The target was a bacterial methylase involved in ubiquinone/menaquinone biosynthesis.

Target sequence: MSDMYDMFVRPRGQLGEQAGIMMARTGRPMARIAVDWLALQPSDRVLEIGFGPGVGLELISALVREGQVSGVDPSATMQRQAADRNAEAIREGRVKLFEGTVDALPFDNDTFDAGLAIDNMHFWQDRLGGLVELRRVLRAGARFVAAFTPPSGGGMHGMPELFERAGYADISVEPAEFGVSLFARVVK

Starting minibinder: MTLEQIGINYLKYYAKILISSLKNGEGDKQEVQNISEAALIVMKKDKDKDPELKKLYYELKSVS

This is the structural model for those sequences.
């Protein structure tokens, strides 16, 4: 594994700690745009895949005051940073953190009303399988946003077709100041 | 593109943003140290791995 893997893909050690700090400082504008596109309701149950330092979780939990957001990330370093950032919301039960990947989500079918992944899907080993597992835990009609910033190196490439293959619909791609986002709706 | 190169692209992206902020008088000294250390790790392995990263490293040092 390269130092860049330990820094950005599954953050660990000193490199992962530094990456989380950088992501938190630079990632909020794109996270805000992506969360806004979800059009969340106060009672929504939301899932974030690859929550990193927890900026997305923080933004979502402020909007779903009567609901909750659950996050899944394989990095113990990111778990700690996200827990520190979201400490109050966790104590109140509005944020829940899980260690894992999209390959096997620890949730029942149709648990979530909405989902989010920022700068994450281009690292998935099995993108189609991941989208199918994600679709399983999202309810029919759930909204999903995938967002990519420029360094993802064209992470959006091929994604509209991939979402269609995985059983999503109403797919649109929207450029933004800090990257590009894809919206999709779960069809079951 | 390899996972290693994607990671280097993220590092260069953060460095460019930081350099711009520093030129406007708004940079964070801890962030300068963090990005500099990460760039040095890449360059320590192969100083010519990514010539743009090397250029950004020295530019960052010059404006900080």
């Amino acid at each position: 594994m390269s130092d860049m893997y330990d820094m950005f893909v599954r953050p660990r050690g000193q490199l992962g700690e530094q990456a989380g700090i950088m992501m938190a400082r630079t990632g909020r504008p794109m996270a805000r745009i992506a969360v806004d596109w979800l059009a969340l309701q106060p009672s929504d149950r939301v899932l974030e895949i690859g929550f990193g330092p927890g900026v997305g979780l923080e933004l979502i939990s402020a909007l779903v005051r009567e609901g909750q957001v659950s996050g899944v990330d394989p990095s113990a370093t990111m778990q700690r940073q996200a827990a520190d950032r979201n400490a109050e919301a966790i104590r109140e039960g509005r944020v829940k953190l899980f260690e894992g990947t999209v390959d096997a989500l620890p949730f029942d079918n149709d648990t979530f009303d909405a989902g989010l992944a920022i700068d994450n899907m281009h690292f998935w080993q099995d993108r189609l399988g991941g989208l199918v597992e994600l679709r399983r835990v999202l309810r029919a009609g759930a909204r999903f946003v995938a967002a990519f910033t420029p360094p993802s190196g064209g992470g959006m490439h091929g994604m509209p077709e991939l979402f269609e293959r995985a059983g999503y619909a109403d797919i649109s791609v929207e450029p933004a100041e800090f990257g590009v986002s894809l919206f999709a709706r779960v069809v079951k | 593109m390899t996972l290693e190169q994607i990671g280097i692209n993220y590092l260069k992206y953060y460095a460019k943003i930081l350099i711009s902020s520093l030129k406007n008088g708004e940079g964070d000294k801890q962030e300068v140290q963090n990005i500099s250390e990460a760039a040095l790790i890449v360059m320590k392995k192969d100083k010519d791995k990514d010539p743009e990263l090397k250029k950004l490293y020295y530019e960052l040092k010059s404006v900080s």

Every structure and every effect on binding described here came from computation, not from an experiment.

The first variant changed the binder from I to L at position 8 and from K to L at position 49. I8, on helix 1, only grazed the target's M4, while K49, on helix 2, had no lasting contact. Predicted binding was essentially unchanged, so the starting design remained the incumbent. L8 settled against target M4 and binder N9 gained a hydrogen bond to the backbone of target P151, but neither brought a clear benefit. L49 stayed out of the interface.

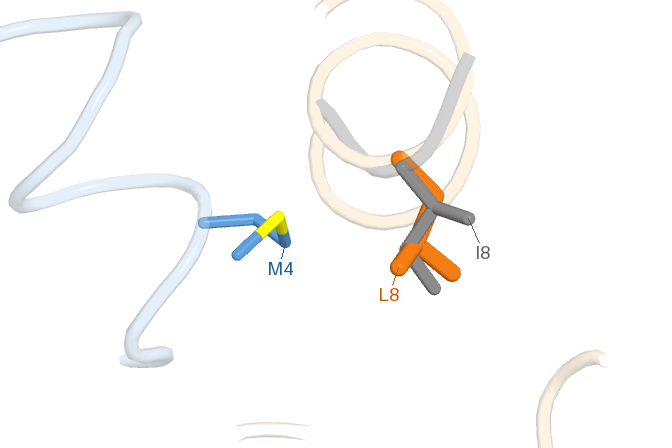
I to L at position 8 beside target M4, with the old side chain in gray, the new one in orange and the target in blue. Throughout, dashed lines are the polar contacts of just the one model drawn; the text counts only contacts that most of the models share.

Next came Y to V at position 13 and I to Y at position 41. On helix 1, Y13 had rested on target P151; on helix 2, I41 had met target D3 and L15. The variant underperformed in silico and was dropped. It could not be placed reliably on the target, leaving no contacts to interpret. Aromatic rings often stack well on proline, so losing Y13 may have mattered, but so may the added bulk at position 41.

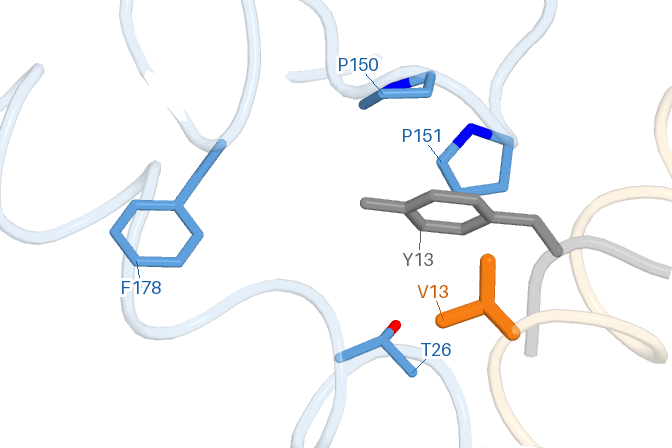
Y to V at position 13, with target T26, P150, P151 and F178.

Another variant paired S to L at position 21, on helix 1, with D to Y at position 46, on helix 2. Neither original residue touched the target consistently. Predicted binding was much stronger, and this became the incumbent. L21 lay against target R25 and Y46 against target M4. Binder L11, I17 and I35 also picked up target M4, M22 and I21, respectively, although some other contacts lapsed. Broader nonpolar packing probably helped, but the credit could not be divided between the changes.

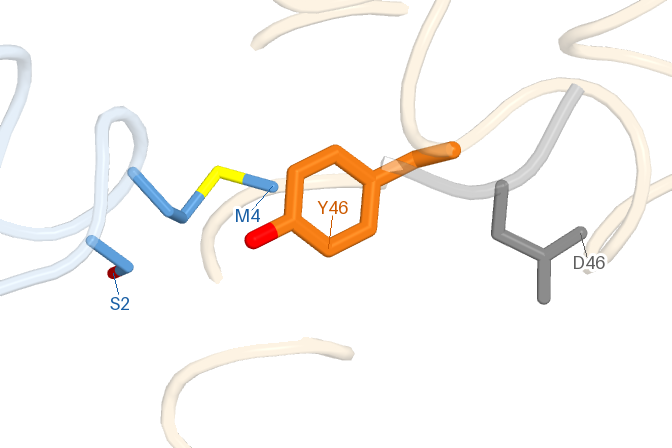
D to Y at position 46 near target S2 and M4, with the old binder overlaid on the new pose.

On that background, helix 1 received I to K at position 17 and L to F at position 18. Both old residues had touched target M22, and I17 also reached T26. The pair was predicted to destabilize the complex greatly and was discarded. K17 kept only target T26, while F18 spread across target M22, R25 and T26. Binder L21 and E31 both lost their hold on target R25. A charge beside methionine may have been unwelcome, or the ring may have displaced its neighbors.

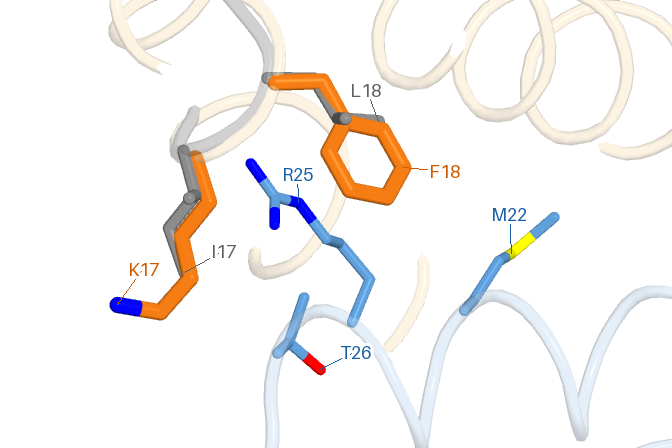
I to K at position 17 and L to F at position 18 by target M22, R25 and T26, with the old binder overlaid on the new pose.

G to L at position 7 was then combined with Y to E at position 46. G7, on helix 1, had just brushed target M4 and F8, and Y46 had leaned on that same methionine. This variant outperformed the incumbent in silico, and both changes were carried forward. L7 nestled among target M4, F8, V9 and F123, while E46 retained target M4 and hydrogen-bonded to the backbone of target M1. Leucine plausibly filled a hydrophobic hollow that glycine had left empty, though the glutamate may also have contributed.

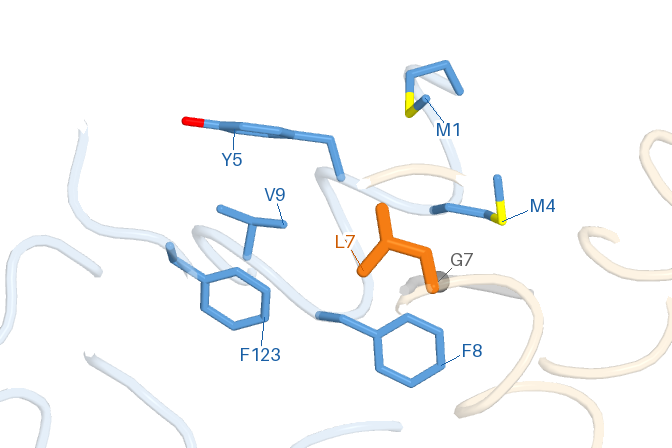
G to L at position 7 among target M1, M4, Y5, F8, V9 and F123.

The following variant carried E to W at position 4 and E to N at position 31. E4, on helix 1, had contacted target M1, and E31, on helix 2, target I21. Predicted binding was weaker, so the incumbent stayed. W4 sat against target M4 instead, and N31 made only glancing contact with target Q18. Asparagine may have been too short to replace the glutamate's packing, but the contacts did not single out a cause.

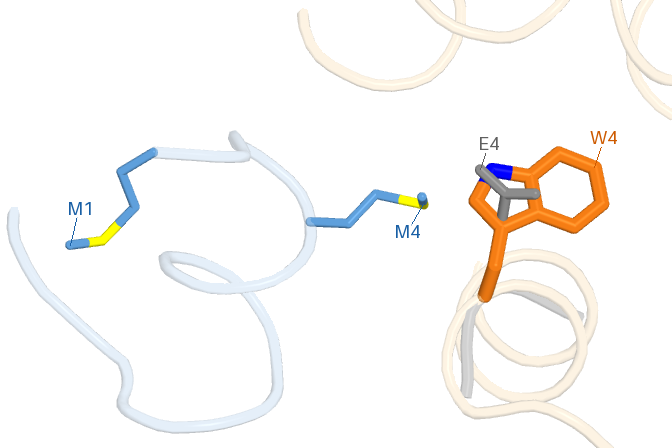
E to W at position 4, with target M1 and M4.

V to L at position 42 was tried alone. This helix 2 valine had been tucked among target D3, M4, M7 and L15. The variant underperformed by a wide margin in silico and was set aside. L42 touched only target M1 and M4, and across the binder, L7 lost target V9 while I8 and L11 lost target M4. Both side chains are hydrophobic, so shape was the likely problem: the longer leucine seemed not to fit the valine's niche and to shift the surrounding interface.

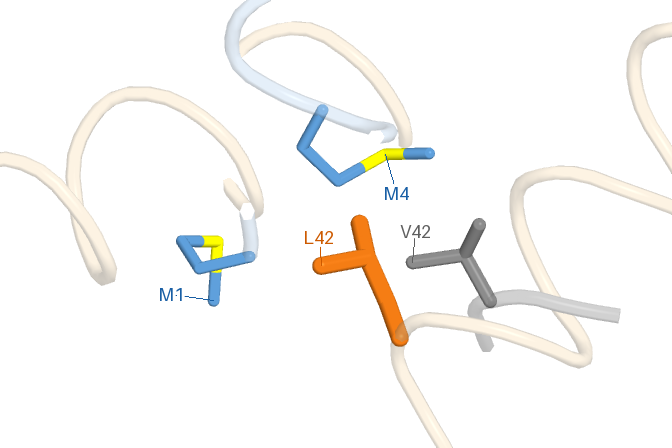
V to L at position 42 near target M1 and M4, with the old binder overlaid on the new pose.

Then came I to Y at position 6 with E to D at position 46. I6, on helix 1, had lain against target H122, while E46 had touched target M4 and bonded to the backbone of target M1. Predicted binding was far weaker, and neither change was kept. No trustworthy bound arrangement emerged, so crowding by the tyrosine and the shorter reach of aspartate remained only guesses.

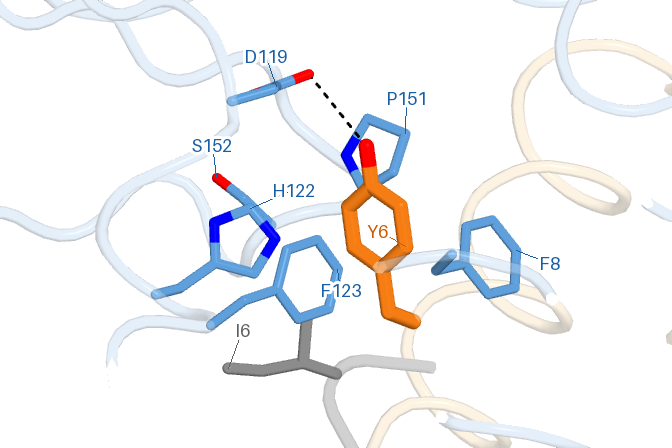
I to Y at position 6, with target F8, D119, H122, F123, P151 and S152.

L to N at position 7 replaced the leucine lodged among target M4, F8, V9 and F123. The change was predicted to destabilize the complex severely, and L7 stayed. N7 still touched target M4, F8 and V9 and even hydrogen-bonded to the backbones of the first two, but it no longer reached target F123. Because asparagine is close to leucine in size, this suggested that the site rewarded hydrophobic character. Burying an amide costs its bonds to water, which the new bonds may not have repaid.

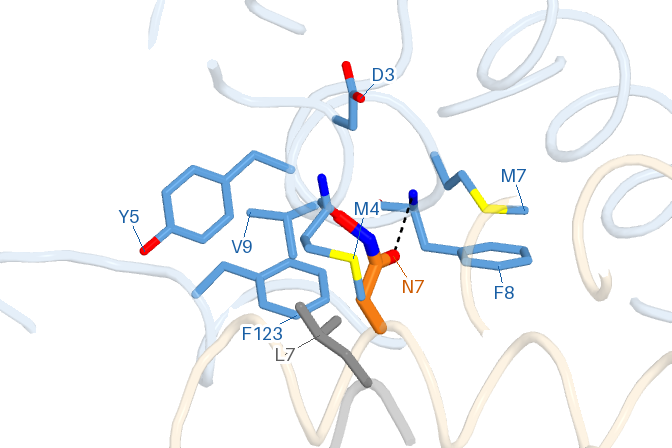
L to N at position 7 among target D3, M4, Y5, M7, F8, V9 and F123.

One turn along helix 1, L to W at position 11 altered another residue in contact with target M4 and F8. The variant heavily underperformed the incumbent in silico and was rejected. Its position on the target was too uncertain to reveal new contacts. One reasonable inference was that tryptophan's rigid double ring needed more room than this site offered.

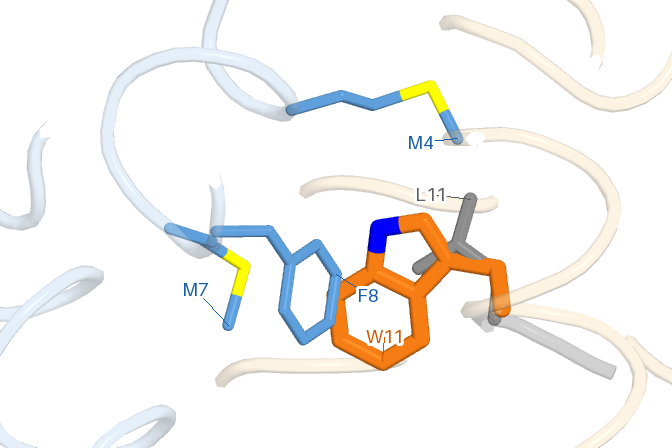
L to W at position 11, with target M4, M7 and F8.

The next pair was L to E at position 21 and D to K at position 48. L21 had rested along target R25, whereas D48, on helix 2, had no regular partner on the target. Predicted binding was much weaker, leaving the incumbent in place. E21 formed a salt bridge with target R25, and K48 made no stable contact. Elsewhere, packing was reshuffled, with binder I17 losing target M22 and binder E31 losing target I21. Opposite charges should suit each other, and the contacts did not establish which change caused the drop.

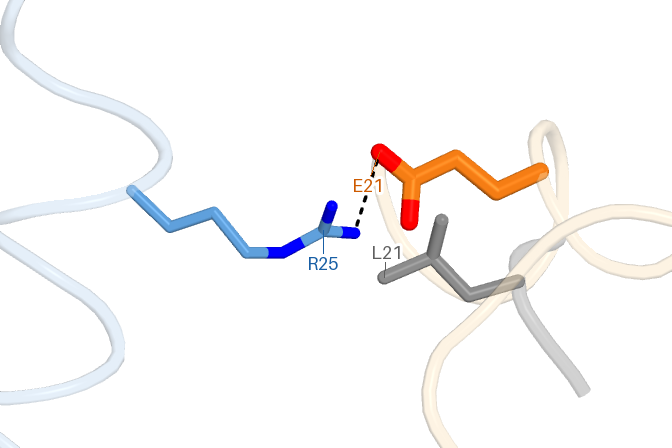
L to E at position 21 beside target R25.

A to F at position 39 changed a helix 2 alanine that had scarcely reached target M7. It was predicted to stabilize the complex, and the variant became the incumbent. F39 engaged target M7, F8 and M22, and binder Y14 gained target T26, although binder K45 lost its packing against target D3. The ring probably filled spare space between the proteins, where methionines and another phenylalanine offered well-matched nonpolar surfaces.

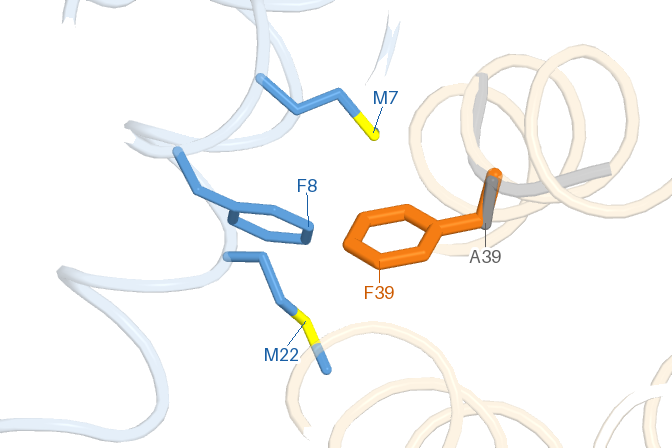
A to F at position 39, with target M7, F8 and M22.

With F39 in place, a variant introduced Y to W at position 14 and I to R at position 35. Y14, on helix 1, had spanned target F8, M22 and T26, and I35, on helix 2, had covered target I21 and M22. It underperformed sharply in silico and was not retained. W14 traded target T26 for A19 and M23, and R35 added target Q18. Meanwhile, binder F39 lost target F8 and binder I17 lost target T26. The larger ring may have disturbed nearby packing, or arginine's charge may have suited the greasy patch poorly.

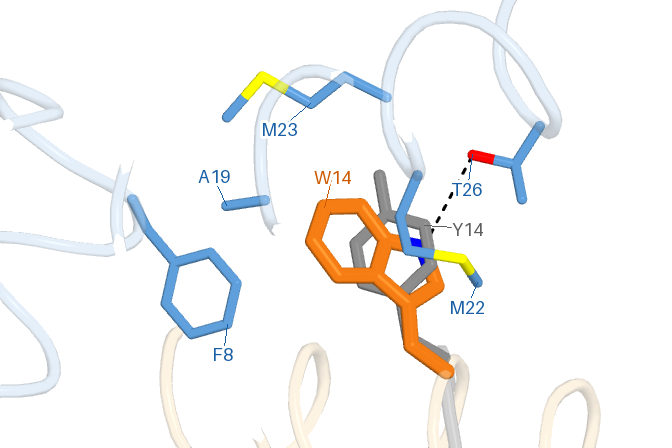
Y to W at position 14 among target F8, A19, M22, M23 and T26.

Y to T at position 14 was tested with V to Y at position 42. The old tyrosine had contacted target F8, M22 and T26, and the valine target D3, M4, M7 and L15. Together the changes were predicted to destabilize the complex greatly, so the incumbent held. Modelling produced no dependable pose. Tyrosine plausibly overfilled a site where even leucine had fared poorly, while threonine may have left a gap at position 14.

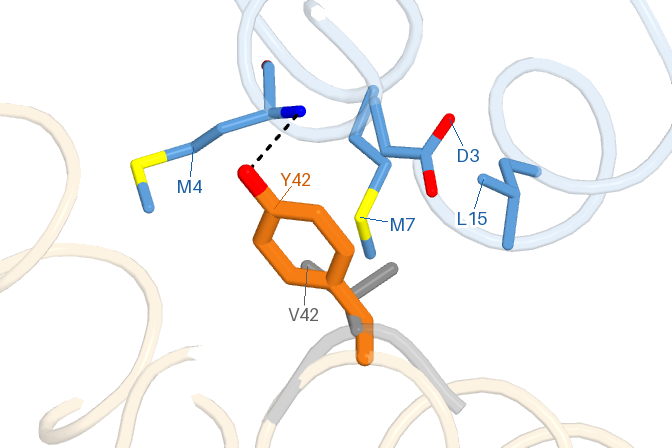
V to Y at position 42, with target D3, M4, M7 and L15.

L to E at position 21 was also tried by itself. In this incumbent, L21 only skimmed target R25. Predicted binding stayed about level, and the leucine was retained. E21 again formed a salt bridge with target R25, and binder I35 gained target Q18. Competition from water may have left that bridge with little net value. The earlier drop could therefore have involved D to K at position 48, although the binder had since acquired F39, which clouded the comparison.

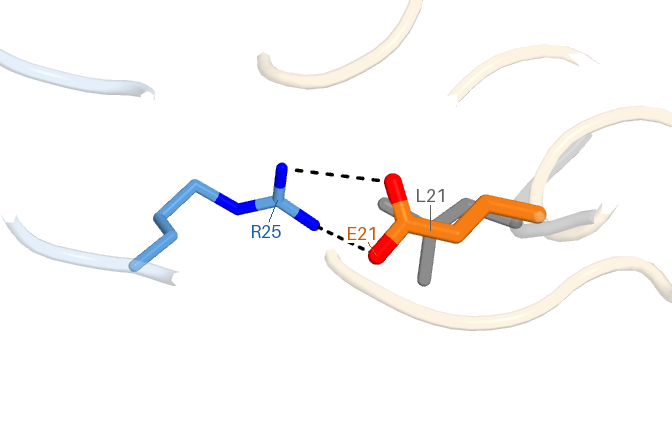
L to E at position 21, shown with target R25.

The best design overall combined G to L at position 7, S to L at position 21, A to F at position 39 and D to E at position 46. Its predicted binding was far stronger than the starting design's, and its interface was modelled with confidence.

Final sequence: MTLEQILINYLKYYAKILISLLKNGEGDKQEVQNISEAFLIVMKKEKDKDPELKKLYYELKSVS

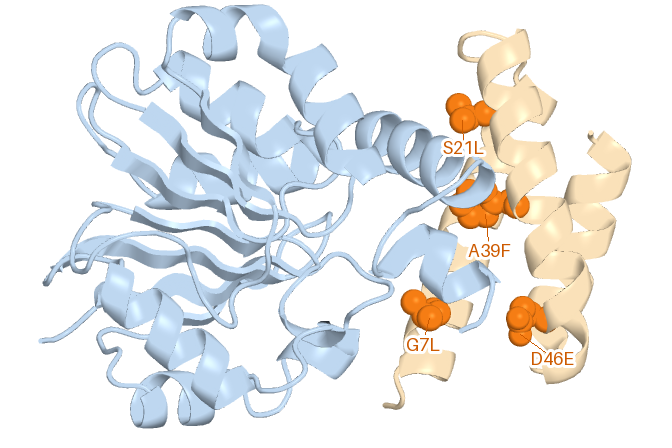
The whole final complex, with the target in pale blue, the binder in pale orange and side chains that differ from the start as orange spheres.

For this target, the predictions favored close hydrophobic packing over its M4, M7, F8 and M22. The clearest evidence came from single changes in the binder, which supported leucine over asparagine at position 7, leucine over tryptophan at 11, phenylalanine over alanine at 39 and compact valine over leucine at 42.

Around that core, binder Y14, I17, L18 and I35 covered target M22, binder Y13 lay on target P150 and P151, and binder I6 met target H122. The predictions favored keeping these aromatic and aliphatic residues, though they were changed only in pairs. Binder Y10, hydrogen-bonded to target D119 and H122, and binder K45, paired with target D3, supplied polar contacts that were never varied. Binder position 46 reached target M4 as either tyrosine or glutamate, and position 21 accepted leucine or glutamate in the final background.

The things to avoid, by these predictions, were a polar side chain in the hydrophobic core and extra bulk where the fit was already snug. A new hydrogen bond or salt bridge was no guarantee of improvement, and larger side chains were favored only where the original residue had made little or no contact.